Mutations in a minibinder against a Nudix hydrolase domain-containing protein

The target is a Nudix hydrolase domain-containing protein with this sequence: MNIEQYISIIEEKITDPTSGLPEEIFLLISRISPMINVDLFIKNSQNEVLLTWRQKGQVYPEGWHIPGGIIRYKEKILDRVHKVAKNELSCKISSDNEPMEINEIMLNQKNRGHFISLLFSCKLLTELPKKLKYVEGIPQIGQWKWHKICPKDIILPHRVYEKFFT

The starting binder, which is the first template: SDAEYRGMSMKELRDLVQRAADAGDDDELEAVYAYMLREIDKSDDPEDWASLGEAKATFIARTGRFLR

The predicted pose of the binder on its target:
Amino acid sequence: MNIEQYISIIEEKITDPTSGLPEEIFLLISRISPMINVDLFIKNSQNEVLLTWRQKGQVYPEGWHIPGGIIRYKEKILDRVHKVAKNELSCKISSDNEPMEINEIMLNQKNRGHFISLLFSCKLLTELPKKLKYVEGIPQIGQWKWHKICPKDIILPHRVYEKFFT
Amino acid sequence: SDAEYRGMSMKELRDLVQRAADAGDDDELEAVYAYMLREIDKSDDPEDWASLGEAKATFIARTGRFLR
Repeated sequence: MNIEQYISIIEEKITDPTSGLPEEIFLLISRISPMINVDLFIKNSQNEVLLTWRQKGQVYPEGWHIPGGIIRYKEKILDRVHKVAKNELSCKISSDNEPMEINEIMLNQKNRGHFISLLFSCKLLTELPKKLKYVEGIPQIGQWKWHKICPKDIILPHRVYEKFFT
Repeated sequence: SDAEYRGMSMKELRDLVQRAADAGDDDELEAVYAYMLREIDKSDDPEDWASLGEAKATFIARTGRFLR
């Protein structure tokens, strides 16, 4: 088979790229192309920053992170911003129309190693899930907490945003 | 299919998510929770959004992941 025939077979497995890609195809693309994601920088009236607990990465430990998600094919940037709030936080937000910062994030890892990250300033319009609030002990995946200062256990790719805390 | 869930309130769907998790029915768990995510945009009711949040907590506790 030539490369054009292999591409046709792969494309036959993609029914609707606007609704996401089969995992293996997504991971292939993530190894050979930069990805574009949005990150939600959410502050409350006390100027605290919302972070959620994330499982370990391929090259960094578990930690607090800024909620975010990858923009899908032909998806508008701000549509993904609102979908991240819904999917990751079960909430509604208001967002600035322009990113407050654009960062290149390059990780020495096999998959998902290159991001163009669009950081958006957001505010909550609804309450966060009470059952997922962090209280004490070892944080669990998906728990949220307000942070006045950038925590030492923020994930490595998000340390760059320390300058925006306080 | 979505036809099974039409007419159910967000509270009923949250309870169904919990029952699916308790039964270890991961396929139904994911299907019901995904349906809630698609339908919540139609609601401004704080109780509906609270039900979604509870379903999310159940989903994460059972699967250890977010829905993609």

Every structure described here, and every gain, loss or lack of change in binding, is a computational estimate rather than a measurement.

1. The binder's Phe66 sits in a loop and rests against the target's Glu88, Ile141 and Gly142. Does F66L leave affinity intact? Predicted affinity actually increases, and this variant becomes the template. Leu66 touches only Ile141, while the binder's Arg68 is no longer near the like-charged target Arg112. The smaller side chain may let the loop settle with less repulsion.

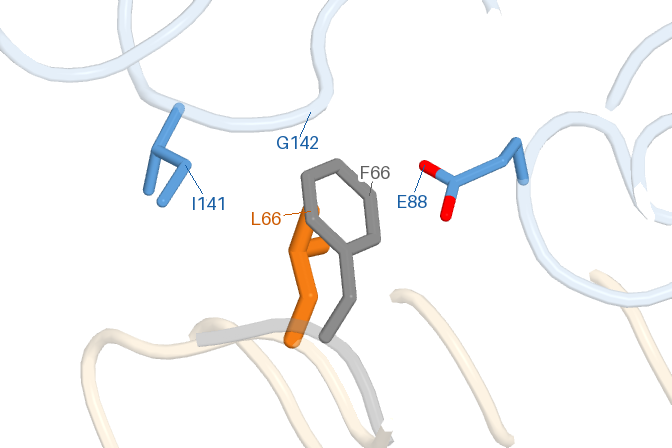
F66L beside target Glu88, Ile141 and Gly142, with the old side chain gray, the new one orange and target residues blue. These views use one predicted model apiece and draw its polar contacts as dashes; the discussion ignores those that don't recur across predictions.

2. The binder's Ala57, in helix 3, lies against target Lys131 and Leu132, while its loop residue Arg65 has no lasting partner on the target. Would A57K with R65Y make the binder better? Probably not; the prediction is far worse, and the template stays. The variant cannot be placed reliably on the target. A long, positive lysine might crowd and repel Lys131, but its effect cannot be separated from the tyrosine's.

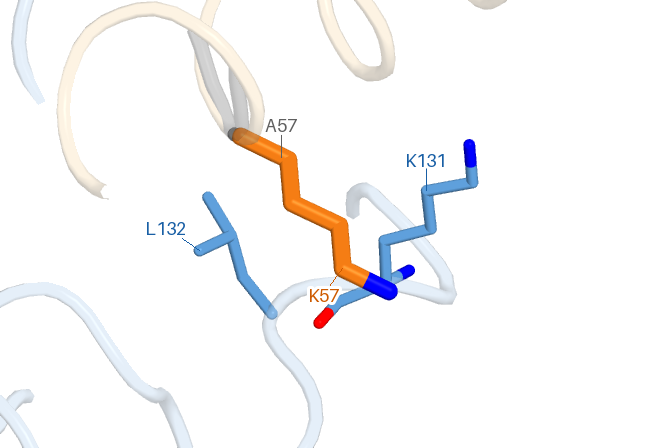
A57K near target Lys131 and Leu132, with the variant laid onto the template's pose.

3. In binder helix 3, Glu54 grazes target Lys131, and Lys56 lies against target Leu132 while hydrogen bonding to the backbone of Asn87 and Glu88. Would one anticipate weaker binding from E54Y with K56I? No, comparable binding is predicted, and the template is kept. Tyr54 packs against Lys131, and Ile56 against target Ser90 and Leu132. The binder's Trp49 and Gly53 gain backbone hydrogen bonds to Ser90, and its Leu37 reaches Asn87. These additions plausibly offset the lysine's lost hydrogen bonds.

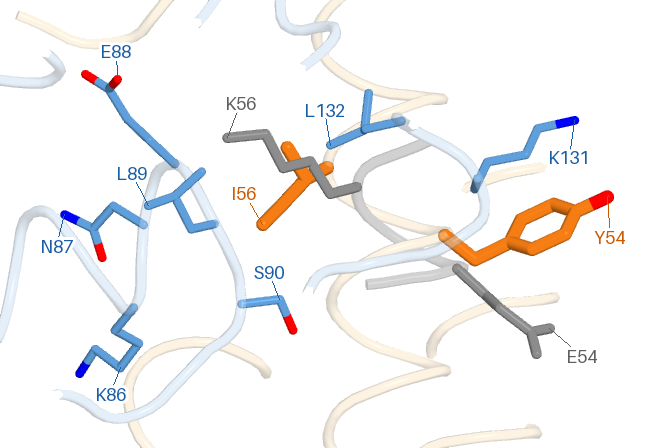
E54Y and K56I with target Asn87, Glu88, Ser90, Lys131 and Leu132.

4. R65W replaces the binder's loop arginine, which makes no consistent target contact. What is the expected outcome relative to the template? Binding is likely much impaired, so the mutation is dropped. No dependable bound arrangement emerges, and the contacts do not explain why. Both variants with an aromatic residue here fare badly, so perhaps a large ring disturbs the loop.

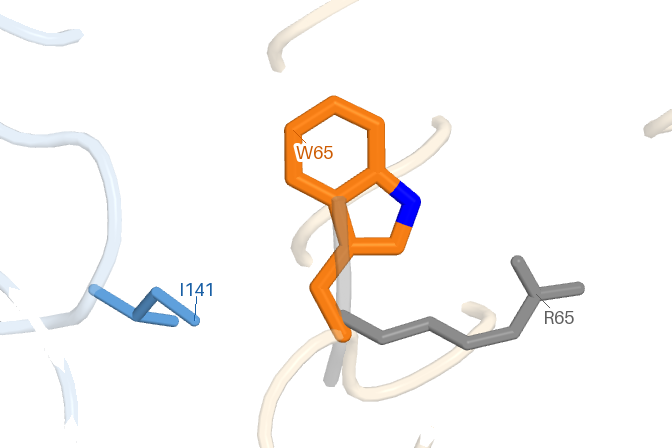
R65W near target Ile141, with the variant superimposed on the template's pose.

5. Two binder loop residues change: Asp44, which forms a salt bridge with target Lys92, and Leu66, which leans on target Ile141. Would D44R with L66S be a gain or a loss? A large predicted loss, and neither is kept. The binder's position becomes uncertain. Arginine would face a lysine of like charge, and small, polar serine offers Ile141 little nonpolar surface, so either mutation could be responsible.

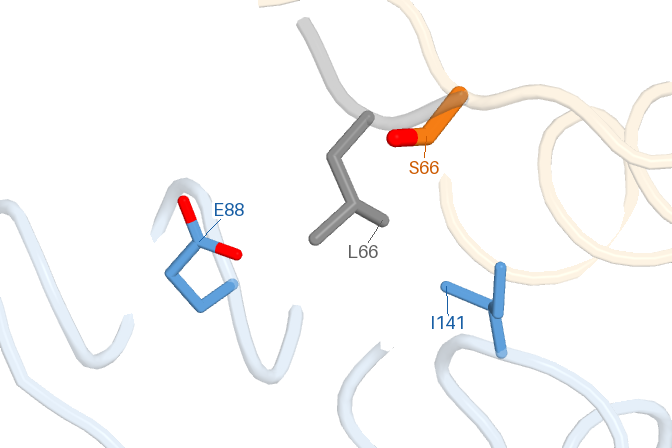
L66S with target Glu88 and Ile141.

6. D44L replaces the binder's salt-bridge partner for target Lys92, and K56E replaces the lysine that touches target Leu132 and bonds to the backbone of Asn87 and Glu88. Does the pair damage the interface? Yes, predicted binding suffers greatly, and the template stands. The model finds no convincing complex. Leucine cannot pair with a charge, and glutamate cannot donate hydrogen bonds to backbone carbonyls and might repel Glu88; both may contribute.

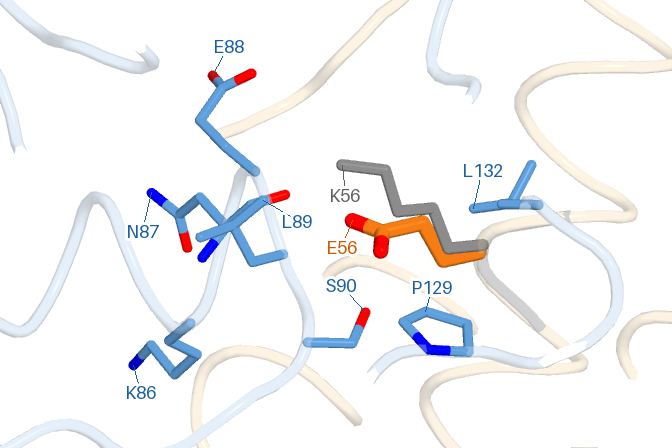
K56E near target Asn87, Glu88 and Leu132, with the variant placed on the template's pose.

7. The binder's Ile40, in helix 2, packs against target Lys86, and its terminal Arg68 only brushes target Arg72. Does I40D with R68H leave affinity intact? No, computed affinity drops steeply, and the variant is set aside. It has no trustworthy pose to inspect. Aspartate might seem a good partner for lysine, but it removes nonpolar surface that probably supports the lysine's hydrocarbon stem. The histidine's share is unknown.

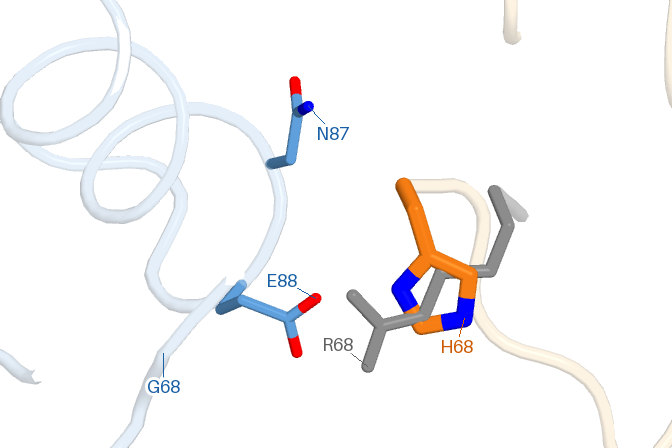
R68H near target Gly68, Asn87 and Glu88, with the variant laid onto the template's pose.

8. In binder helix 3, Gly53 lightly touches target Ser90 and Pro129, and Ala57 sits against target Lys131 and Leu132. Would G53R with A57I improve the binder? Probably not; it looks far worse in the model and is not adopted. Arg53 forms a salt bridge with target Glu88 and Ile57 meets Leu132, but the binder shifts. Its Leu37 and Ile40 leave target Lys86, and its Arg14 approaches the like-charged Lys131. The added bulk seems to cost more than it earns, despite new contacts with target Lys92.

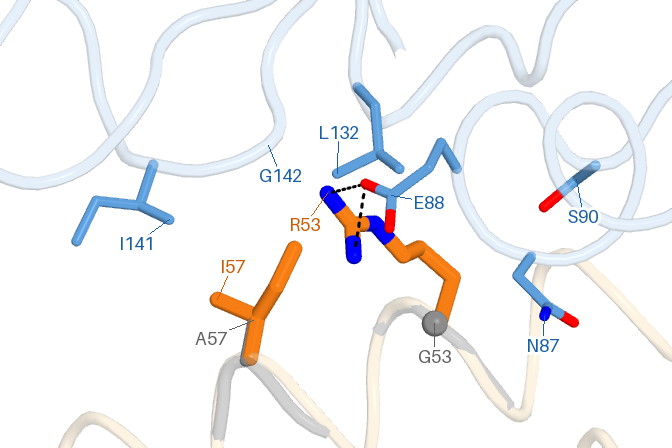
G53R and A57I with target Glu88, Ser90 and Leu132, the old binder laid onto the new pose.

9. The binder's Leu37, in helix 2, holds target Lys86 through packing and a backbone hydrogen bond, while its Arg68 skims target Arg72. Would one expect L37P with R68Y to bind less well than the template? Yes, much weaker binding is predicted, and both are discarded. In a shifted pose, Tyr68 nestles against target Gly20, Leu21, Phe26, Ile70 and Arg72, but Pro37 has no stable contact and the binder's Asp41 loses its salt bridge to Lys86. Proline may distort helix 2, outweighing anything the tail gains.

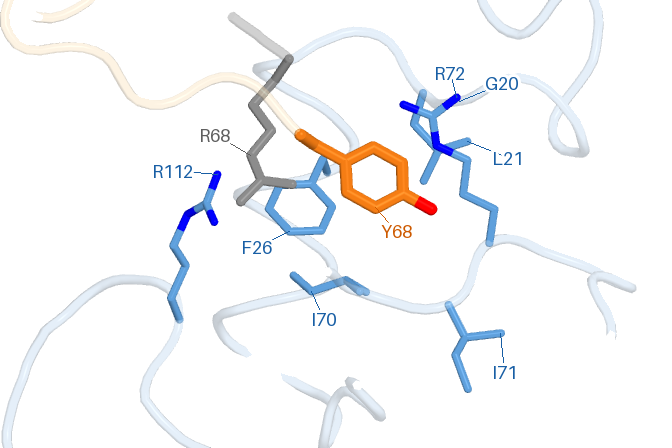
R68Y with target Gly20, Leu21, Phe26, Ile70 and Arg72, the old binder superimposed on the new pose.

10. E54A and A57G shorten two side chains of binder helix 3: Glu54, which just reaches target Lys131, and Ala57, which rests on Lys131 and Leu132. How is binding expected to compare with the template's? It is likely far poorer, so the template is unchanged. The bound arrangement is poorly defined. Glycine removes a packing methyl group and tends to loosen helices, a plausible cause, though this variant does not isolate it.

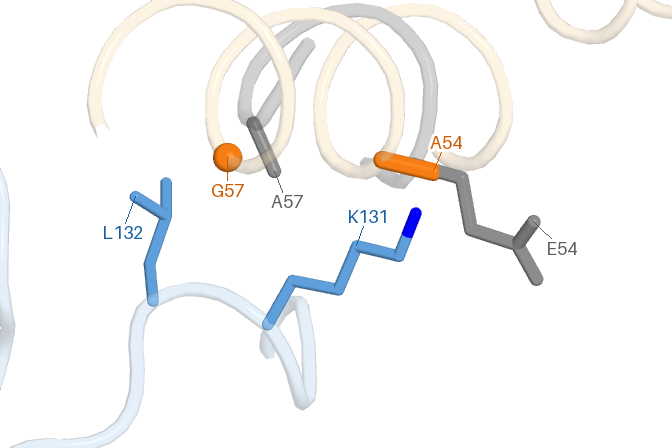
E54A and A57G with target Lys131 and Leu132.

11. The binder's Asp41, in helix 2, forms a salt bridge with target Lys86, and its Gly53 lies just within reach of target Ser90 and Pro129. Would D41E with G53I be a gain or a loss? A predicted loss, and the template remains. Ile53 packs along target Asn87 through Ser90 and against Leu132, but the binder moves. Its Glu41 only grazes Lys86, and its Leu37 and Ile40 let go of that lysine. A new salt bridge from binder Glu47 to target Lys131 apparently cannot compensate.

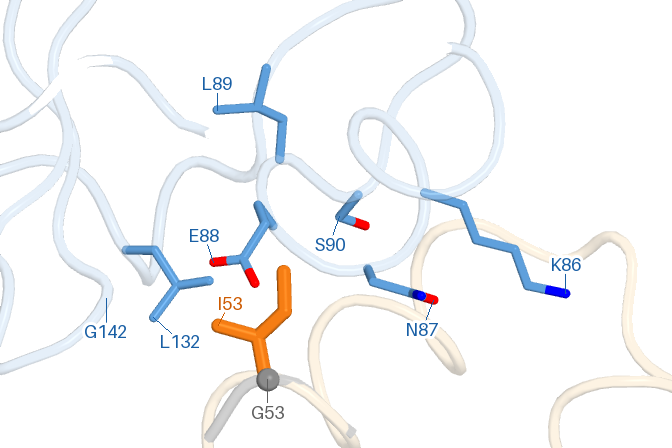
G53I with target Asn87, Glu88, Leu89, Ser90 and Leu132, the old binder laid onto the new pose.

12. L37I changes a binder leucine that packs against target Lys86 and makes a backbone hydrogen bond to it, and D44S changes the aspartate paired with target Lys92. Do they damage the interface? No, binding is predicted to benefit, and this variant becomes the template. Ile37 keeps the leucine's interactions, and Ser44 hydrogen bonds to Lys92. The binder's Asp41 now also packs against Lys86, and its Trp49 reaches target Thr126. A snugger fit may be the reason, though neither mutation can be credited alone.

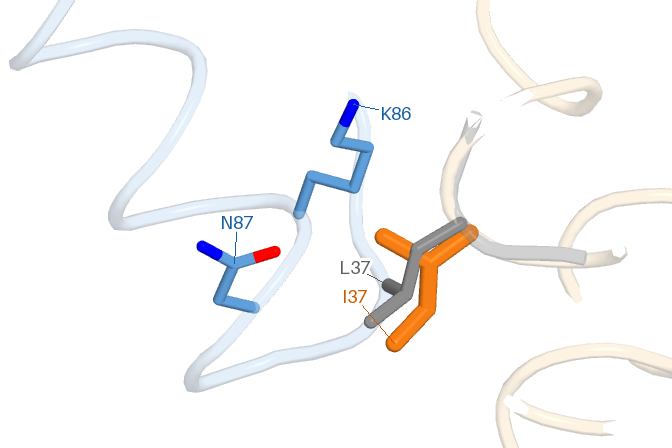
L37I with target Lys86 and Asn87.

13. The binder's Leu52 lies within helix 3, against target Ser90. Does L52P leave affinity intact? No, predicted affinity falls sharply, and leucine stays. The variant has no reliable placement. Proline lacks the backbone hydrogen that a helix needs, so it probably disrupts the segment that also presents the binder's Trp49 and Lys56.

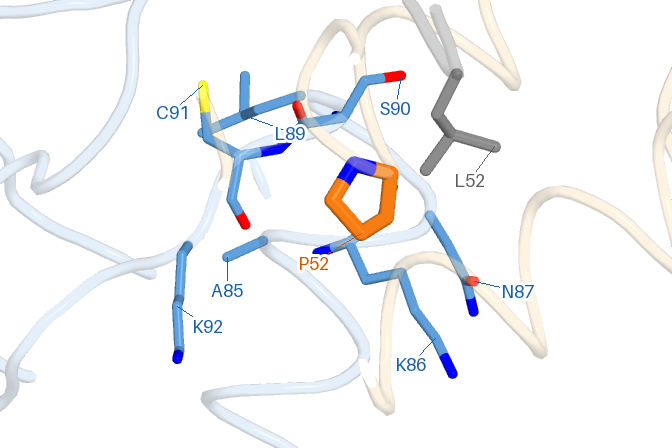
L52P near target Lys86, Ser90 and Lys92, with the variant placed on the template's pose.

14. I40A trims the binder's helix 2 isoleucine that lies against target Lys86. Would it make the binder better? Probably not; the computed result is far worse, and isoleucine is retained. Ala40 hardly reaches Lys86, and the other contacts are unchanged. This lone mutation suggests that nonpolar bulk matters here, whether to support the lysine or to brace the binder's own helices.

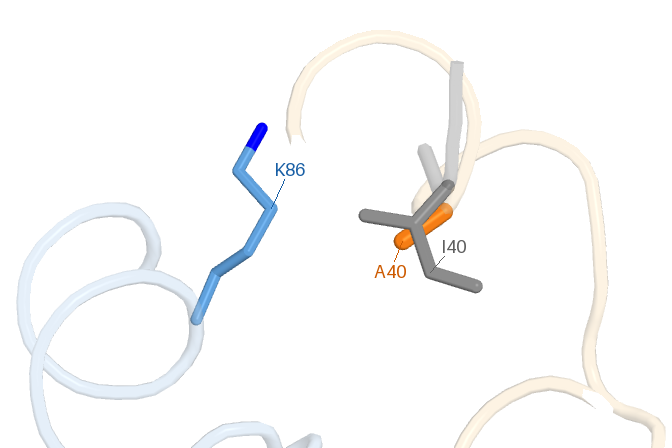
I40A with target Lys86.

15. The binder's Asp41 both packs against target Lys86 and pairs with its charge, while its Gly53 brushes target Ser90, Pro129 and Leu132. Would one anticipate weaker binding from D41E with G53M? Yes, far weaker binding is predicted, and the template is kept. No well-defined complex results. Every larger residue tried at position 53 accompanies a loss, which suggests limited room, but each comes with a second mutation. Here the longer Glu41 could also misplace its charge.

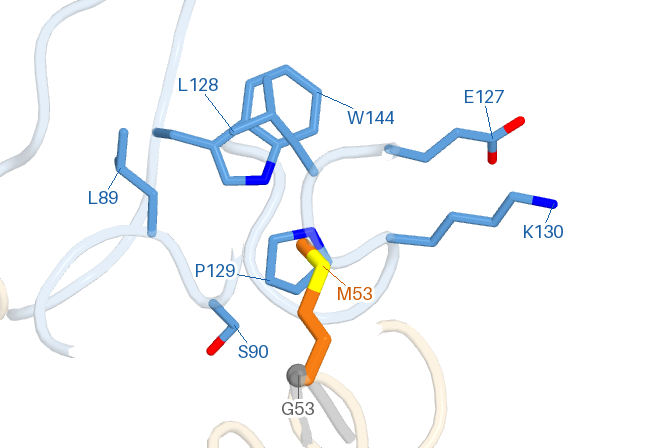
G53M near target Leu89, Ser90, Pro129 and Trp144, with the variant laid onto the template's pose.

16. D41S removes the binder's charged partner for target Lys86, and L52Q puts a polar residue where leucine meets target Ser90. What is the expected effect on binding? It is likely severely impaired, and neither is carried forward. Ser41 only skims target Lys86 and Lys92. Gln52 stays against Ser90 and adds a hydrogen bond, while the binder's Arg68 loses a salt bridge to target Glu23. The new bond probably cannot repay the lost charge pairing, and glutamine may also suit the binder's core less well.

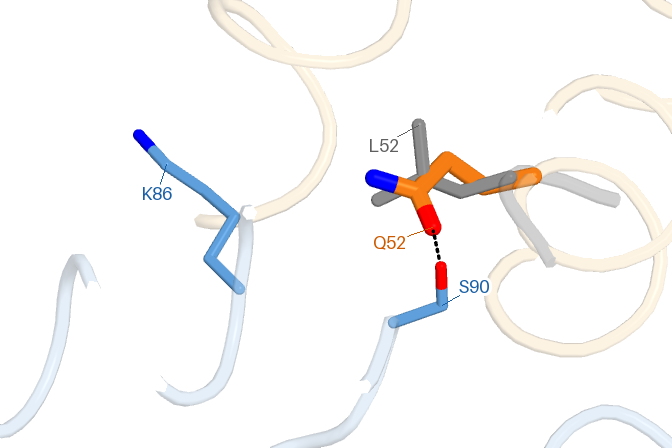
L52Q with target Lys86 and Ser90.

17. In the template, Ser44 hydrogen bonds to target Lys92, and Arg68 forms a salt bridge with target Glu23. Would S44D with R68Q be a gain or a loss? A predicted gain, making this variant the template. Asp44 restores the salt bridge with Lys92, while Gln68 gives up Glu23 and just grazes target Arg72. A charge pair near the middle of the interface may be worth more than one at the chain's end, although the two effects are not separated.

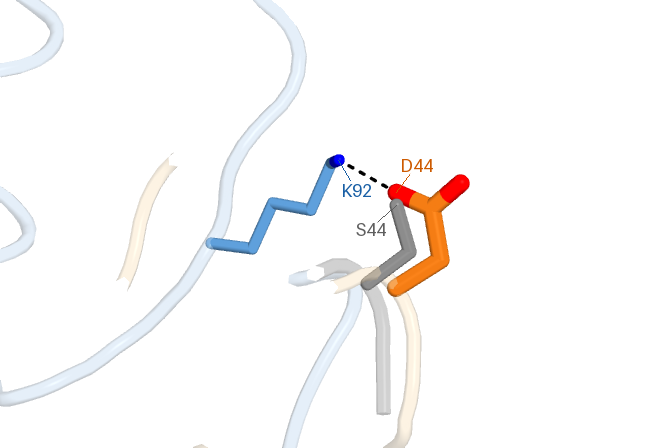
S44D with target Lys92.

18. The binder's Met10, in helix 1, has no persistent target contact, and its Ile37 grips target Lys86 by packing and a backbone hydrogen bond. Does M10L with I37L damage the interface? Yes, modelled binding suffers badly, and the template stands. Leu10 also stays clear of the target and Leu37 keeps the isoleucine's interactions, but the binder's Asp41 stops packing against Lys86. So small a change hardly explains the loss; isoleucine may seat helix 2 better, or methionine may matter to the fold.

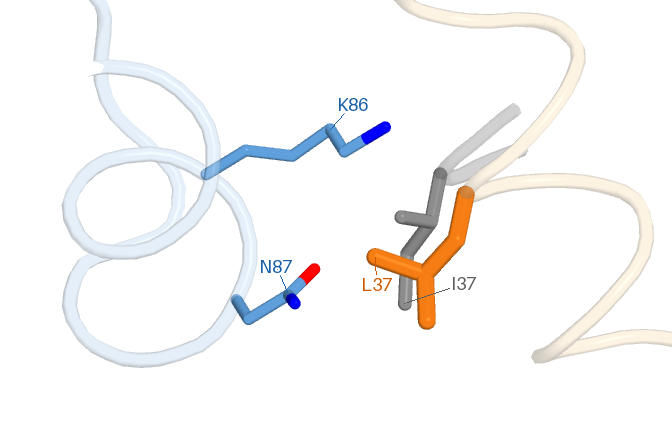
I37L with target Lys86 and Asn87.

19. Neither the binder's Arg14, in helix 1, nor its Ala50, in helix 3, touches the target consistently. Does R14A with A50K leave affinity intact? Yes, predicted affinity is about the same, and the template is retained. Ala14 and Lys50 likewise find no regular partner, which probably explains why moving a positive charge between these sites matters little.

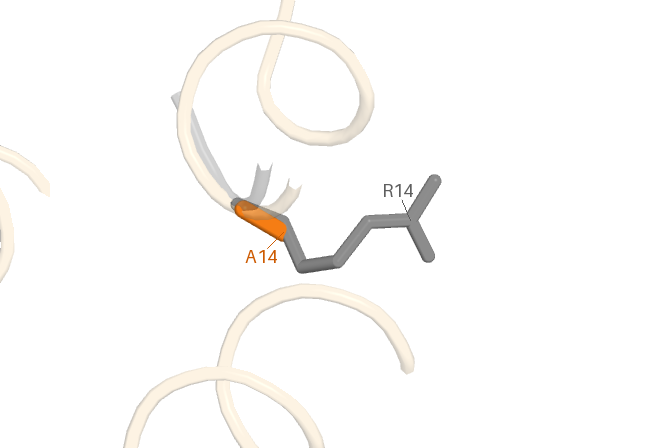
R14A, with no target residue close enough to be drawn.

The best design overall is variant 17, which is predicted to be far better than the starting binder. It carries L37I, F66L and R68Q, with position 44 back at its original aspartate.

Its sequence: SDAEYRGMSMKELRDLVQRAADAGDDDELEAVYAYMIREIDKSDDPEDWASLGEAKATFIARTGRLLQ

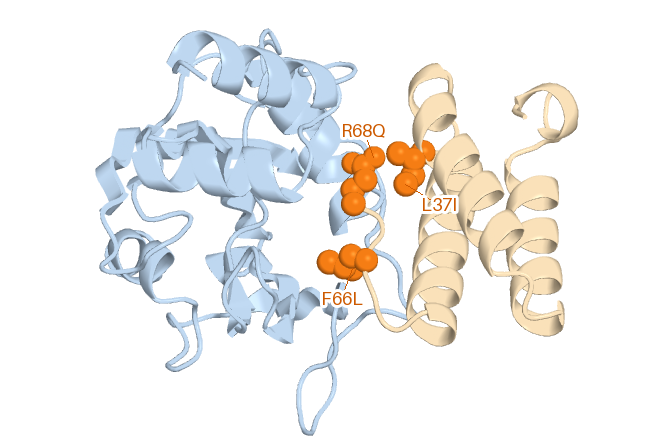
The whole final complex, with the target pale blue, the binder pale orange and the side chains that differ from the start as orange spheres.

The predictions favor a binder that holds the target's Lys86 from helix 2, with nonpolar side chains at positions 37 and 40 (isoleucines in the best design) and a short acidic one, aspartate, at 41. Binder position 44 is best served by a partner for target Lys92, either aspartate for a salt bridge or serine for a hydrogen bond.

On helix 3, the favored design spreads Trp49, which is never varied, across target Lys86, Ser90, Cys91, Lys92 and Thr126. It rests Leu52 on target Ser90, keeps positions 53 and 57 as glycine and alanine, and surrounds target Leu132 with Lys56, Ala57 and Ile60. The hydrogen bonds of Lys56 appear exchangeable for packing, at least alongside Tyr54. In the binder's tail, the predictions prefer leucine to phenylalanine at 66, against target Ile141, and accept a neutral glutamine at 68.

They disfavor proline in the interface helices, alanine at 40 and an aromatic ring at 65. On the less direct evidence of paired mutations, they also disfavor reversed charges at 44 or 56, replacement of Asp41, and extra bulk at 53 or 57. Above all, they do not reward new contacts that come at the cost of the hold on the target's Lys86.